The target was the TonB C-terminal domain-containing protein from Denitratisoma sp. DHT3.

Target sequence: MAPLVPAPSEPMAIHHAPQPPVAATSVARQADAASAPIVTAARFDADYLRNPTPAYPPASRRFNEEGSVLLRVLVSAGGSPLRVEVRQGSGYRRLDEAAREAVARWRFVPARLGAEPVEAWVEVPVEFSLAS

Starting minibinder sequence: GRILEYEFEVELPADSFAAFDAYADEIWEELGFDDPDVEYDFYEQLFDQWEEQREYYDGIATFTFNVRLDVQ

Folding the sequences together gives this model.
Amino acid sequence: MAPLVPAPSEPMAIHHAPQPPVAATSVARQADAASAPIVTAARFDADYLRNPTPAYPPASRRFNEEGSVLLRVLVSAGGSPLRVEVRQGSGYRRLDEAAREAVARWRFVPARLGAEPVEAWVEVPVEFSLAS
Amino acid sequence: GRILEYEFEVELPADSFAAFDAYADEIWEELGFDDPDVEYDFYEQLFDQWEEQREYYDGIATFTFNVRLDVQ
Repeated sequence: MAPLVPAPSEPMAIHHAPQPPVAATSVARQADAASAPIVTAARFDADYLRNPTPAYPPASRRFNEEGSVLLRVLVSAGGSPLRVEVRQGSGYRRLDEAAREAVARWRFVPARLGAEPVEAWVEVPVEFSLAS
Repeated sequence: GRILEYEFEVELPADSFAAFDAYADEIWEELGFDDPDVEYDFYEQLFDQWEEQREYYDGIATFTFNVRLDVQ
């Protein structure tokens, strides 16, 4: 390869013109610089969304099953739930499934990166309690 | 105890837990047993089978449940 030693002549005003700013595109350095753009998380609790509370399964009421389900929801840039996963179950599969089914029909305010709506995960806690 | 075996067939929307749960409740009421341990076992067996079958269905589908109860 001709990294061979070039003729020394030109002061090569060289080194000045081909400013090598490109190394700045190194991915590793940019990972550091990418910390903390303004991120607004997706939301599900605004009154205008009209998200109904999950229905209490009848069998769960009969067995006195109670608990909290922590769901993880992938919300589209348009505010639709694309995936609903149980991140931490209540200990009762009926409650977990009731929560998943209800939240799959919810509407969301999408997450934003700056002003741009983006697809993002959001955690949704659902509580089942028999206390009236 | 006495072992009883039942087979149920029903058309349900595959993506609705609520429809399944309502059916399970209806069947339990029709069986007429009054033993909480038997009731719990019944619902667990149905849930296991519903959960397994719904993976293969879209829309309205025929579910088959086979239940084995150990009654007093």

All structures and outcomes reported here came from computational prediction of the interface, and none was measured experimentally.

Round 1 combined D15Q+F17H+Y40M. The binder's Phe17, in helix 1, had packed against target Pro57, Arg94, Glu97 and Ala98, with its backbone hydrogen-bonded to Glu101. Binder Tyr40, in helix 2, had rested on target Phe63, and the loop residue Asp15 had only grazed Glu101. The variant ranked far worse than the start and could not be placed reliably. A smaller, more polar ring at position 17 may have suited that patch poorly, although no change was isolated.

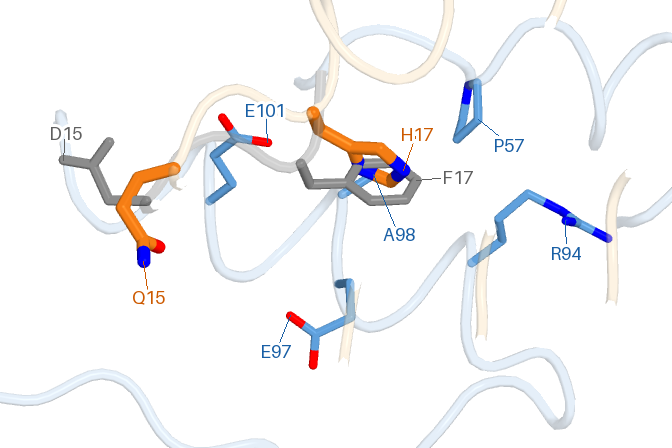
F17H and D15Q near target Pro57, Arg94, Glu97, Ala98 and Glu101, with old side chains gray, new ones orange and target residues blue. The close-ups each come from a single predicted structure, whose polar contacts are dashed; the text goes by what most predictions agree on, which may be fewer bonds.

Round 2 made the single change F17W to the same ring beside target Pro57 and Ala98. It ranked worse, and the binding mode became uncertain. The larger indole may have fitted poorly among the starting design's other side chains.

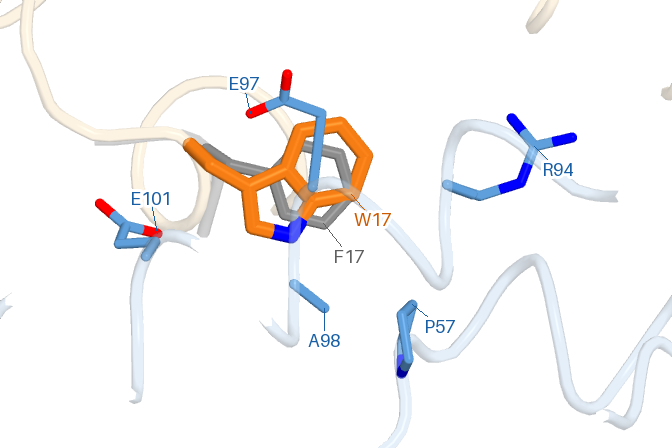
F17W with target Pro57, Arg94, Glu97, Ala98 and Glu101.

In round 3, D48W replaced a helix 2 aspartate that had formed a salt bridge with target Arg93. The design ranked worse and had no dependable pose. Tryptophan carries no charge, so losing the ion pair was a likely cause.

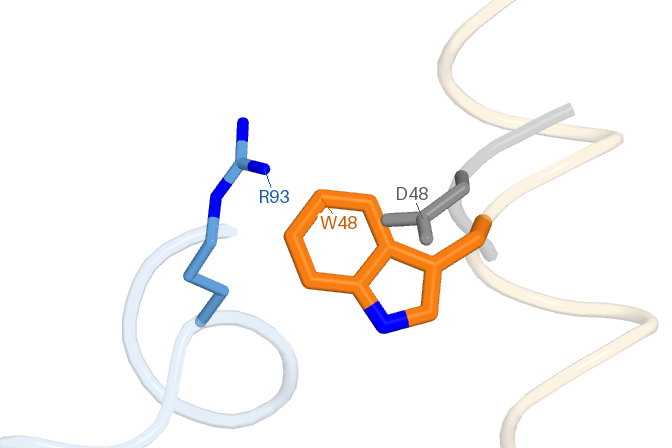
D48W beside target Arg93.

Round 4 paired F47A+R54I in helix 2. Phe47 had packed on target Arg93, Arg94 and Glu97, while Arg54 had bridged to Glu97 close to the like-charged Arg100. A far worse ranking followed, with no settled placement. Removing a large packing group and a salt bridge together probably left this stretch with too little support.

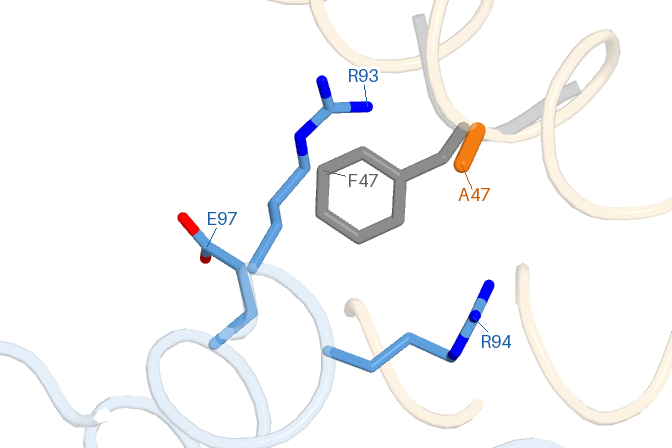
F47A with target Arg93, Arg94 and Glu97.

Round 5 tested F17W+W50Y, altering the ring on the target's Pro57 patch and a helix 2 tryptophan that had lain against target Glu97. This pair ranked worse. The binder shifted, leaving Trp17 on Glu97 and Glu101 but off Pro57, Arg94 and Ala98, and Tyr50 without a stable contact. Binder Ser16 and Ala18 also lost their hydrogen bonds to Glu101. New contacts with target Pro58, Arg62 and Arg105 apparently did not compensate.

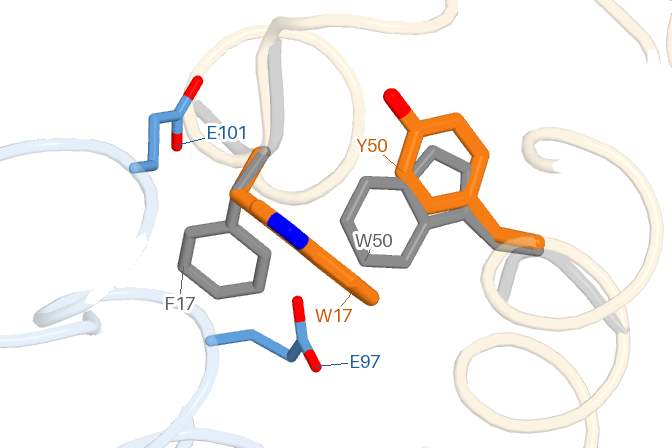
F17W and W50Y near target Glu97 and Glu101, with the old binder laid onto the new pose.

Round 6 introduced A18R+W50N. Ala18, in helix 1, had donated a backbone hydrogen bond to target Glu101, and Trp50 had covered Glu97. The result ranked worse, with its position on the target unresolved. Arginine may have crowded the backbone bond, or asparagine may have been too small to replace the indole.

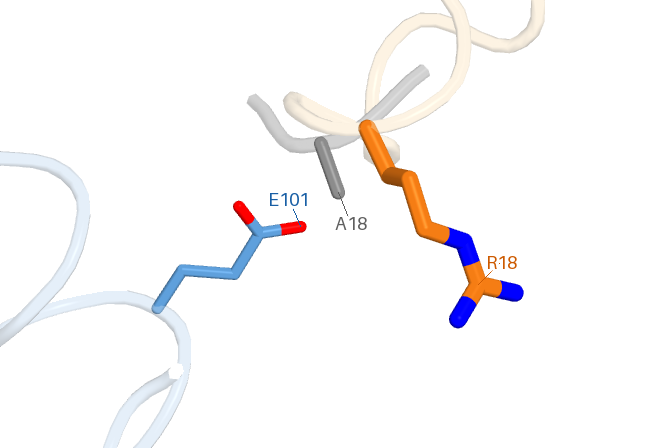
A18R beside target Glu101.

In round 7, F17S+Y40D replaced the rings that had sat on target Pro57 and Phe63, respectively. The variant ranked far worse and yielded no trustworthy pose. Small polar side chains probably left these nonpolar surfaces uncovered.

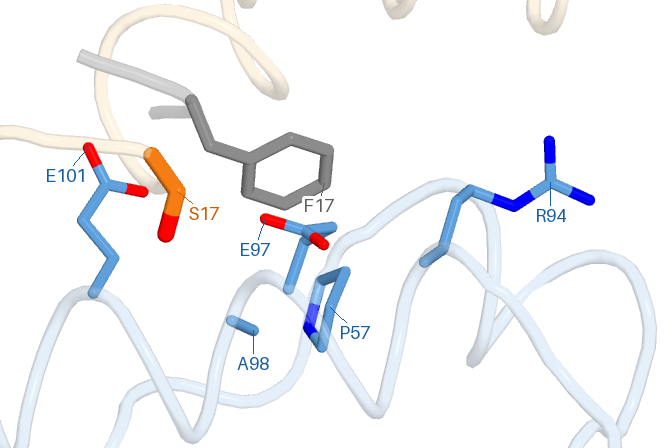
F17S with target Pro57, Arg94, Glu97, Ala98 and Glu101.

Round 8 combined F17Y+E39Q+R54N. Besides the Phe17 packing, this involved Glu39 in helix 2, which had paired with target Arg62 and touched Phe63, and Arg54, which had paired with Glu97. The combination ranked worse, and its docking was uncertain. Neutral amides cannot form salt bridges, which may explain the decline, though the added hydroxyl at position 17 could also have contributed.

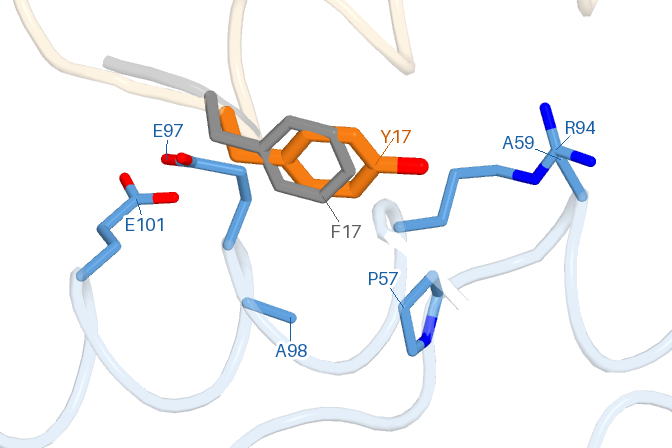
F17Y with target Pro57, Ala59, Arg94, Glu97, Ala98 and Glu101.

Round 9 made D21H+E44A+D48P. Asp21, in helix 1, had brushed target Pro57, Pro58 and Ala59. In helix 2, Glu44 had bridged to target Arg93 and Arg94, and Asp48 to Arg93. The design ranked far worse, and no reliable complex emerged. Likely causes were the loss of acids facing the arginines and the insertion of a proline, which tends to disrupt helices.

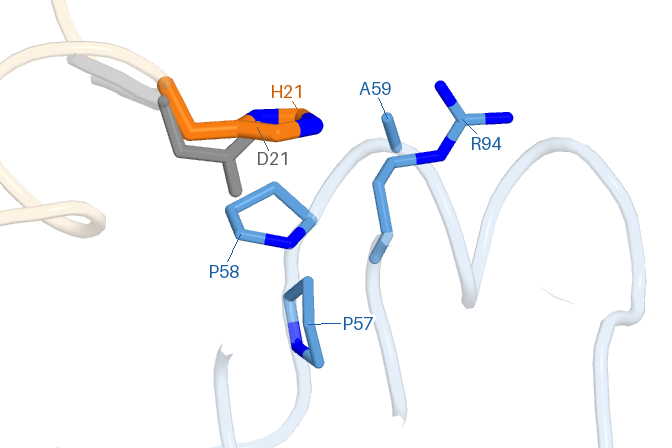
D21H near target Pro57, Pro58, Ala59 and Arg94, with the variant laid onto the earlier design's pose.

Round 10 tested Y40N alone, at the tyrosine resting on target Phe63. It ranked worse than the current lead, still the starting design. Asn40 kept touching Phe63, but the binder's Tyr43 no longer did, suggesting that the ring at position 40 had helped hold this aromatic cluster together.

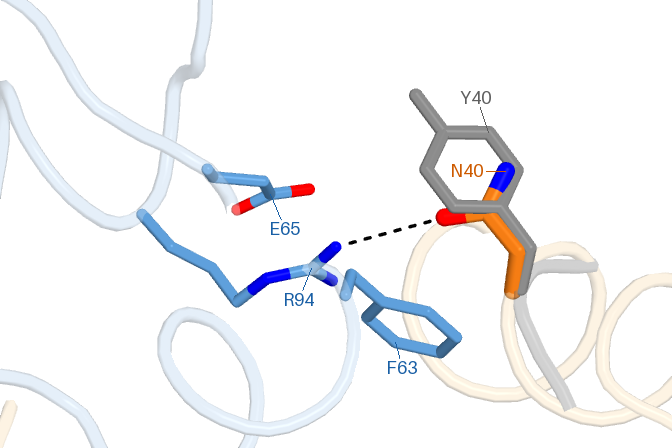
Y40N near target Phe63, Glu65 and Arg94, with the old binder laid onto the new pose.

In round 11, E29W altered a helix 1 residue that had made no consistent contact with the target. The ranking was essentially unchanged, and the change was not kept. Trp29 also stayed out of contact, which probably explained the indifference.

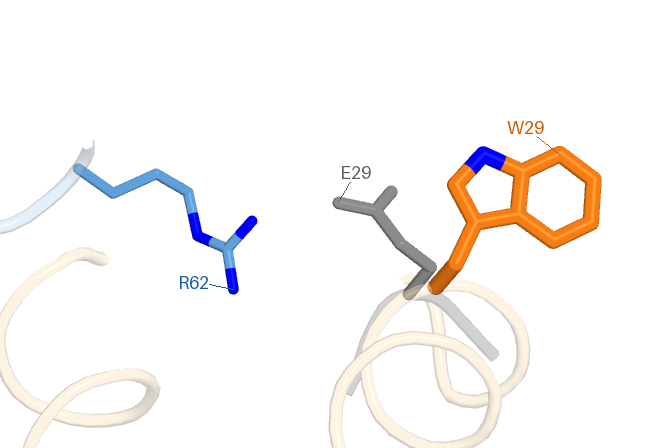
E29W with target Arg62.

Round 12 applied E29Q+W50R+R54H. Glu29 had been clear of the target, whereas Trp50 had packed on target Glu97 and Arg54 had paired with it. This variant ranked worse and lacked a well-defined pose. An arginine at position 50 apparently could not make up for losing the original indole and salt bridge.

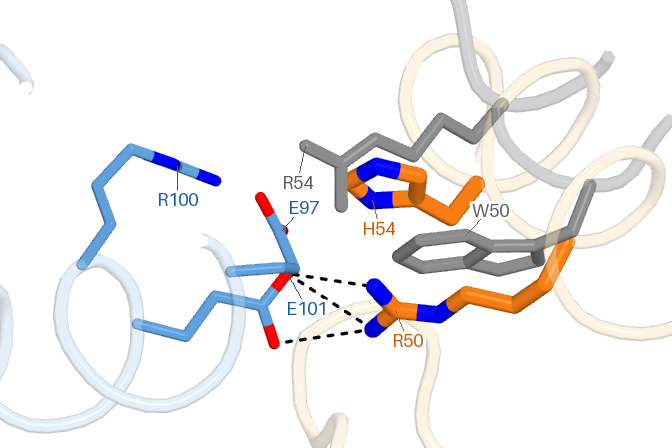
R54H and W50R with target Glu97, Arg100 and Glu101.

Round 13 made A18S, at the helix 1 residue whose backbone had bonded to target Glu101. The design ranked better and became the current lead. Ser18 retained the backbone bond and added a side-chain hydrogen bond to the same glutamate. Its hydroxyl was presumably compact enough to reach the carboxylate without displacing the backbone.

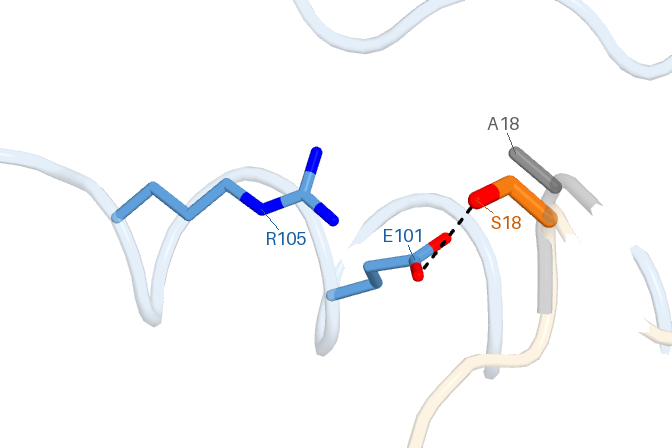
A18S with target Glu101 and Arg105.

Round 14 added E39I+E44H to that lead. Glu39 had bridged to target Arg62 and touched Phe63, and Glu44 had bridged to Arg93 and Arg94. The pair ranked far worse. Ile39 kept only the Phe63 packing, and His44 scarcely reached the arginines. Binder Glu51 gained packing on Arg93 but lay close to the like-charged target Glu97. The lost salt bridges were the most plausible cause.

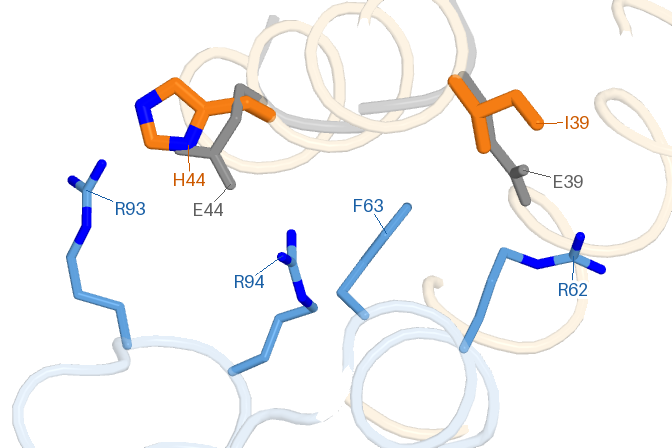
E39I and E44H with target Arg62, Phe63, Arg93 and Arg94.

Round 15 combined F17W+F47L+E51L. Phe17 and Phe47 had both packed on target Arg94 and Glu97, with Phe47 also on Arg93, and Glu51 in helix 2 had formed a salt bridge with Arg93. Ranking better, this variant took over as the current lead. Trp17 kept the phenylalanine's contacts and extended its packing to Glu101. Leu47 stayed on Arg93 and Arg94 but left Glu97, while Leu51 packed on Arg93 and Glu97, whose carbon chains offer nonpolar surface.

Since F17W alone had ranked worse, the smaller Leu47 may have made room for the indole. Ser18 was also present by then, however, and no single change could be credited.

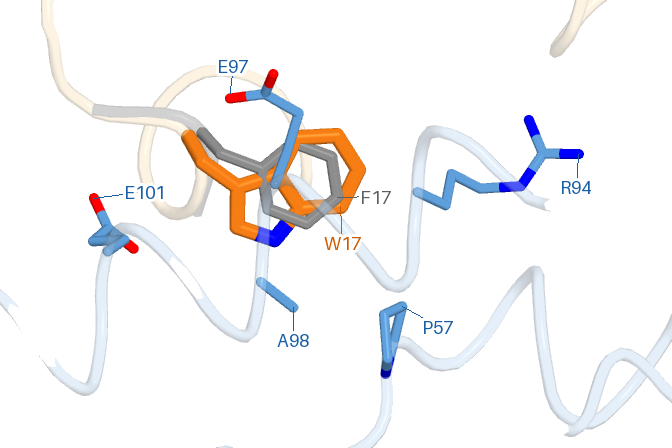
F17W with target Pro57, Arg94, Glu97, Ala98 and Glu101.

In round 16, Y40F+R54V removed the hydroxyl from the ring on target Phe63 and replaced the arginine paired with Glu97. The outcome was a worse ranking. Phe40 still packed on Phe63, whereas Val54 had no lasting contact. The missing salt bridge was therefore the likelier cause, although a role for the hydroxyl was not excluded.

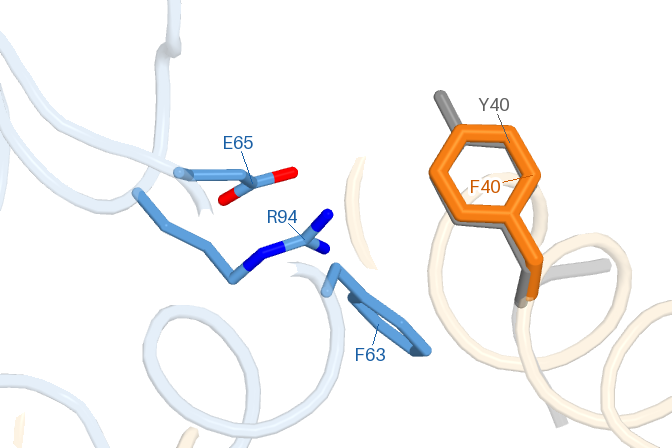
Y40F with target Phe63, Glu65 and Arg94.

Round 17 tested D21E+D58E. Binder Asp21 had only skimmed target Pro57 and Pro58, and binder Asp58, in a loop, had made no stable contact. The variant ranked better and was carried forward as the current lead. Glu21 packed on Pro57, while Glu58 remained out of contact. The extra methylene at position 21 plausibly improved the reach to the proline, though the changes were not tested separately.

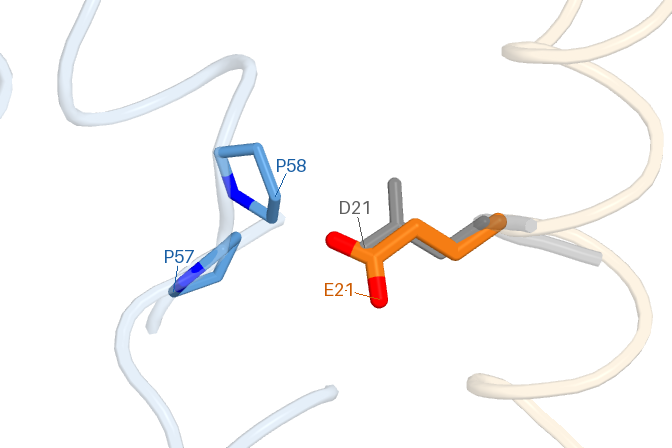
D21E beside target Pro57 and Pro58.

Round 18 made S16T+W17F+E39Y. The loop residue Ser16 had hydrogen-bonded to target Glu101, Trp17 had spanned the patch from Pro57 to Glu101, and Glu39 had paired with Arg62 beside Phe63. The design ranked far worse. Thr16 made only glancing contact with Glu101 and Arg105, and Phe17 kept the packing but lost the backbone bond. Tyr39 packed on Arg62 and Phe63 without a salt bridge. Binder Asp25 also lost its bridge to Arg62, and Tyr43 lost its Arg62 hydrogen bond and Phe63 packing while gaining contact with Arg94. Weakened polar anchoring at both Glu101 and Arg62 probably accounted for the drop.

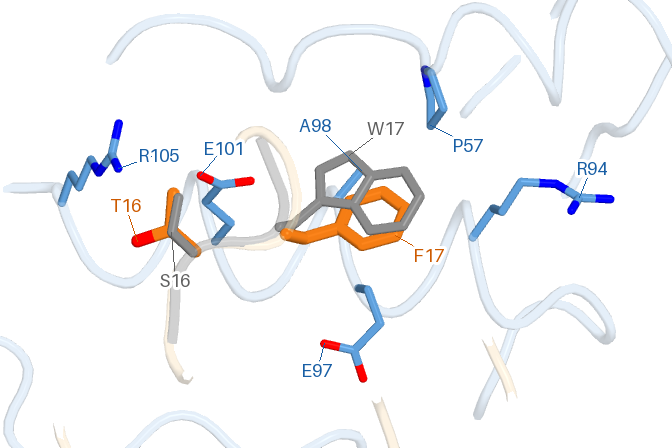
W17F and S16T near target Pro57, Arg94, Glu97, Ala98, Glu101 and Arg105, with the old binder laid onto the new pose.

The best design overall was that of round 17, which carried F17W+A18S+D21E+F47L+E51L+D58E. It ranked far better than the start, and its interface was predicted with confidence.

Final sequence: GRILEYEFEVELPADSWSAFEAYADEIWEELGFDDPDVEYDFYEQLLDQWLEQREYYEGIATFTFNVRLDVQ

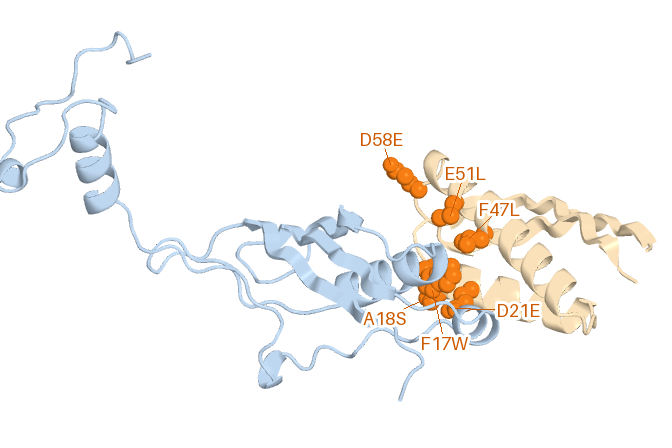
The whole final complex, with the target pale blue, the binder pale orange and side chains that differ from the start shown as orange spheres.

The predictions favored a binder that combined close packing with charge pairing. Position 17 called for a large aromatic ring on target Pro57, Arg94, Glu97 and Ala98, with tryptophan preferred only in the design that also had Ser18, Leu47 and Leu51. Target Glu101 was best met by the backbone of residues 17 and 18 and by serines at 16 and 18. Tyrosines at 40 and 43 covered target Phe63, Glu21 reached Pro57, and Leu47, Trp50 and Leu51 lay along the target helix bearing Arg93 and Glu97.

The favored charges were acids at binder positions 25 and 39 for target Arg62, acids at 44 and 48 for Arg93, with Glu44 also reaching Arg94, and arginine at 54 for Glu97. The acid at 51 was replaceable in combination, and position 29 tolerated tryptophan without benefit. Although many changes were tested only in groups, the predictions argued against neutralizing positions 39, 44, 48 or 54, putting small polar residues at 17 or 40, replacing Trp50, or introducing proline into helix 2.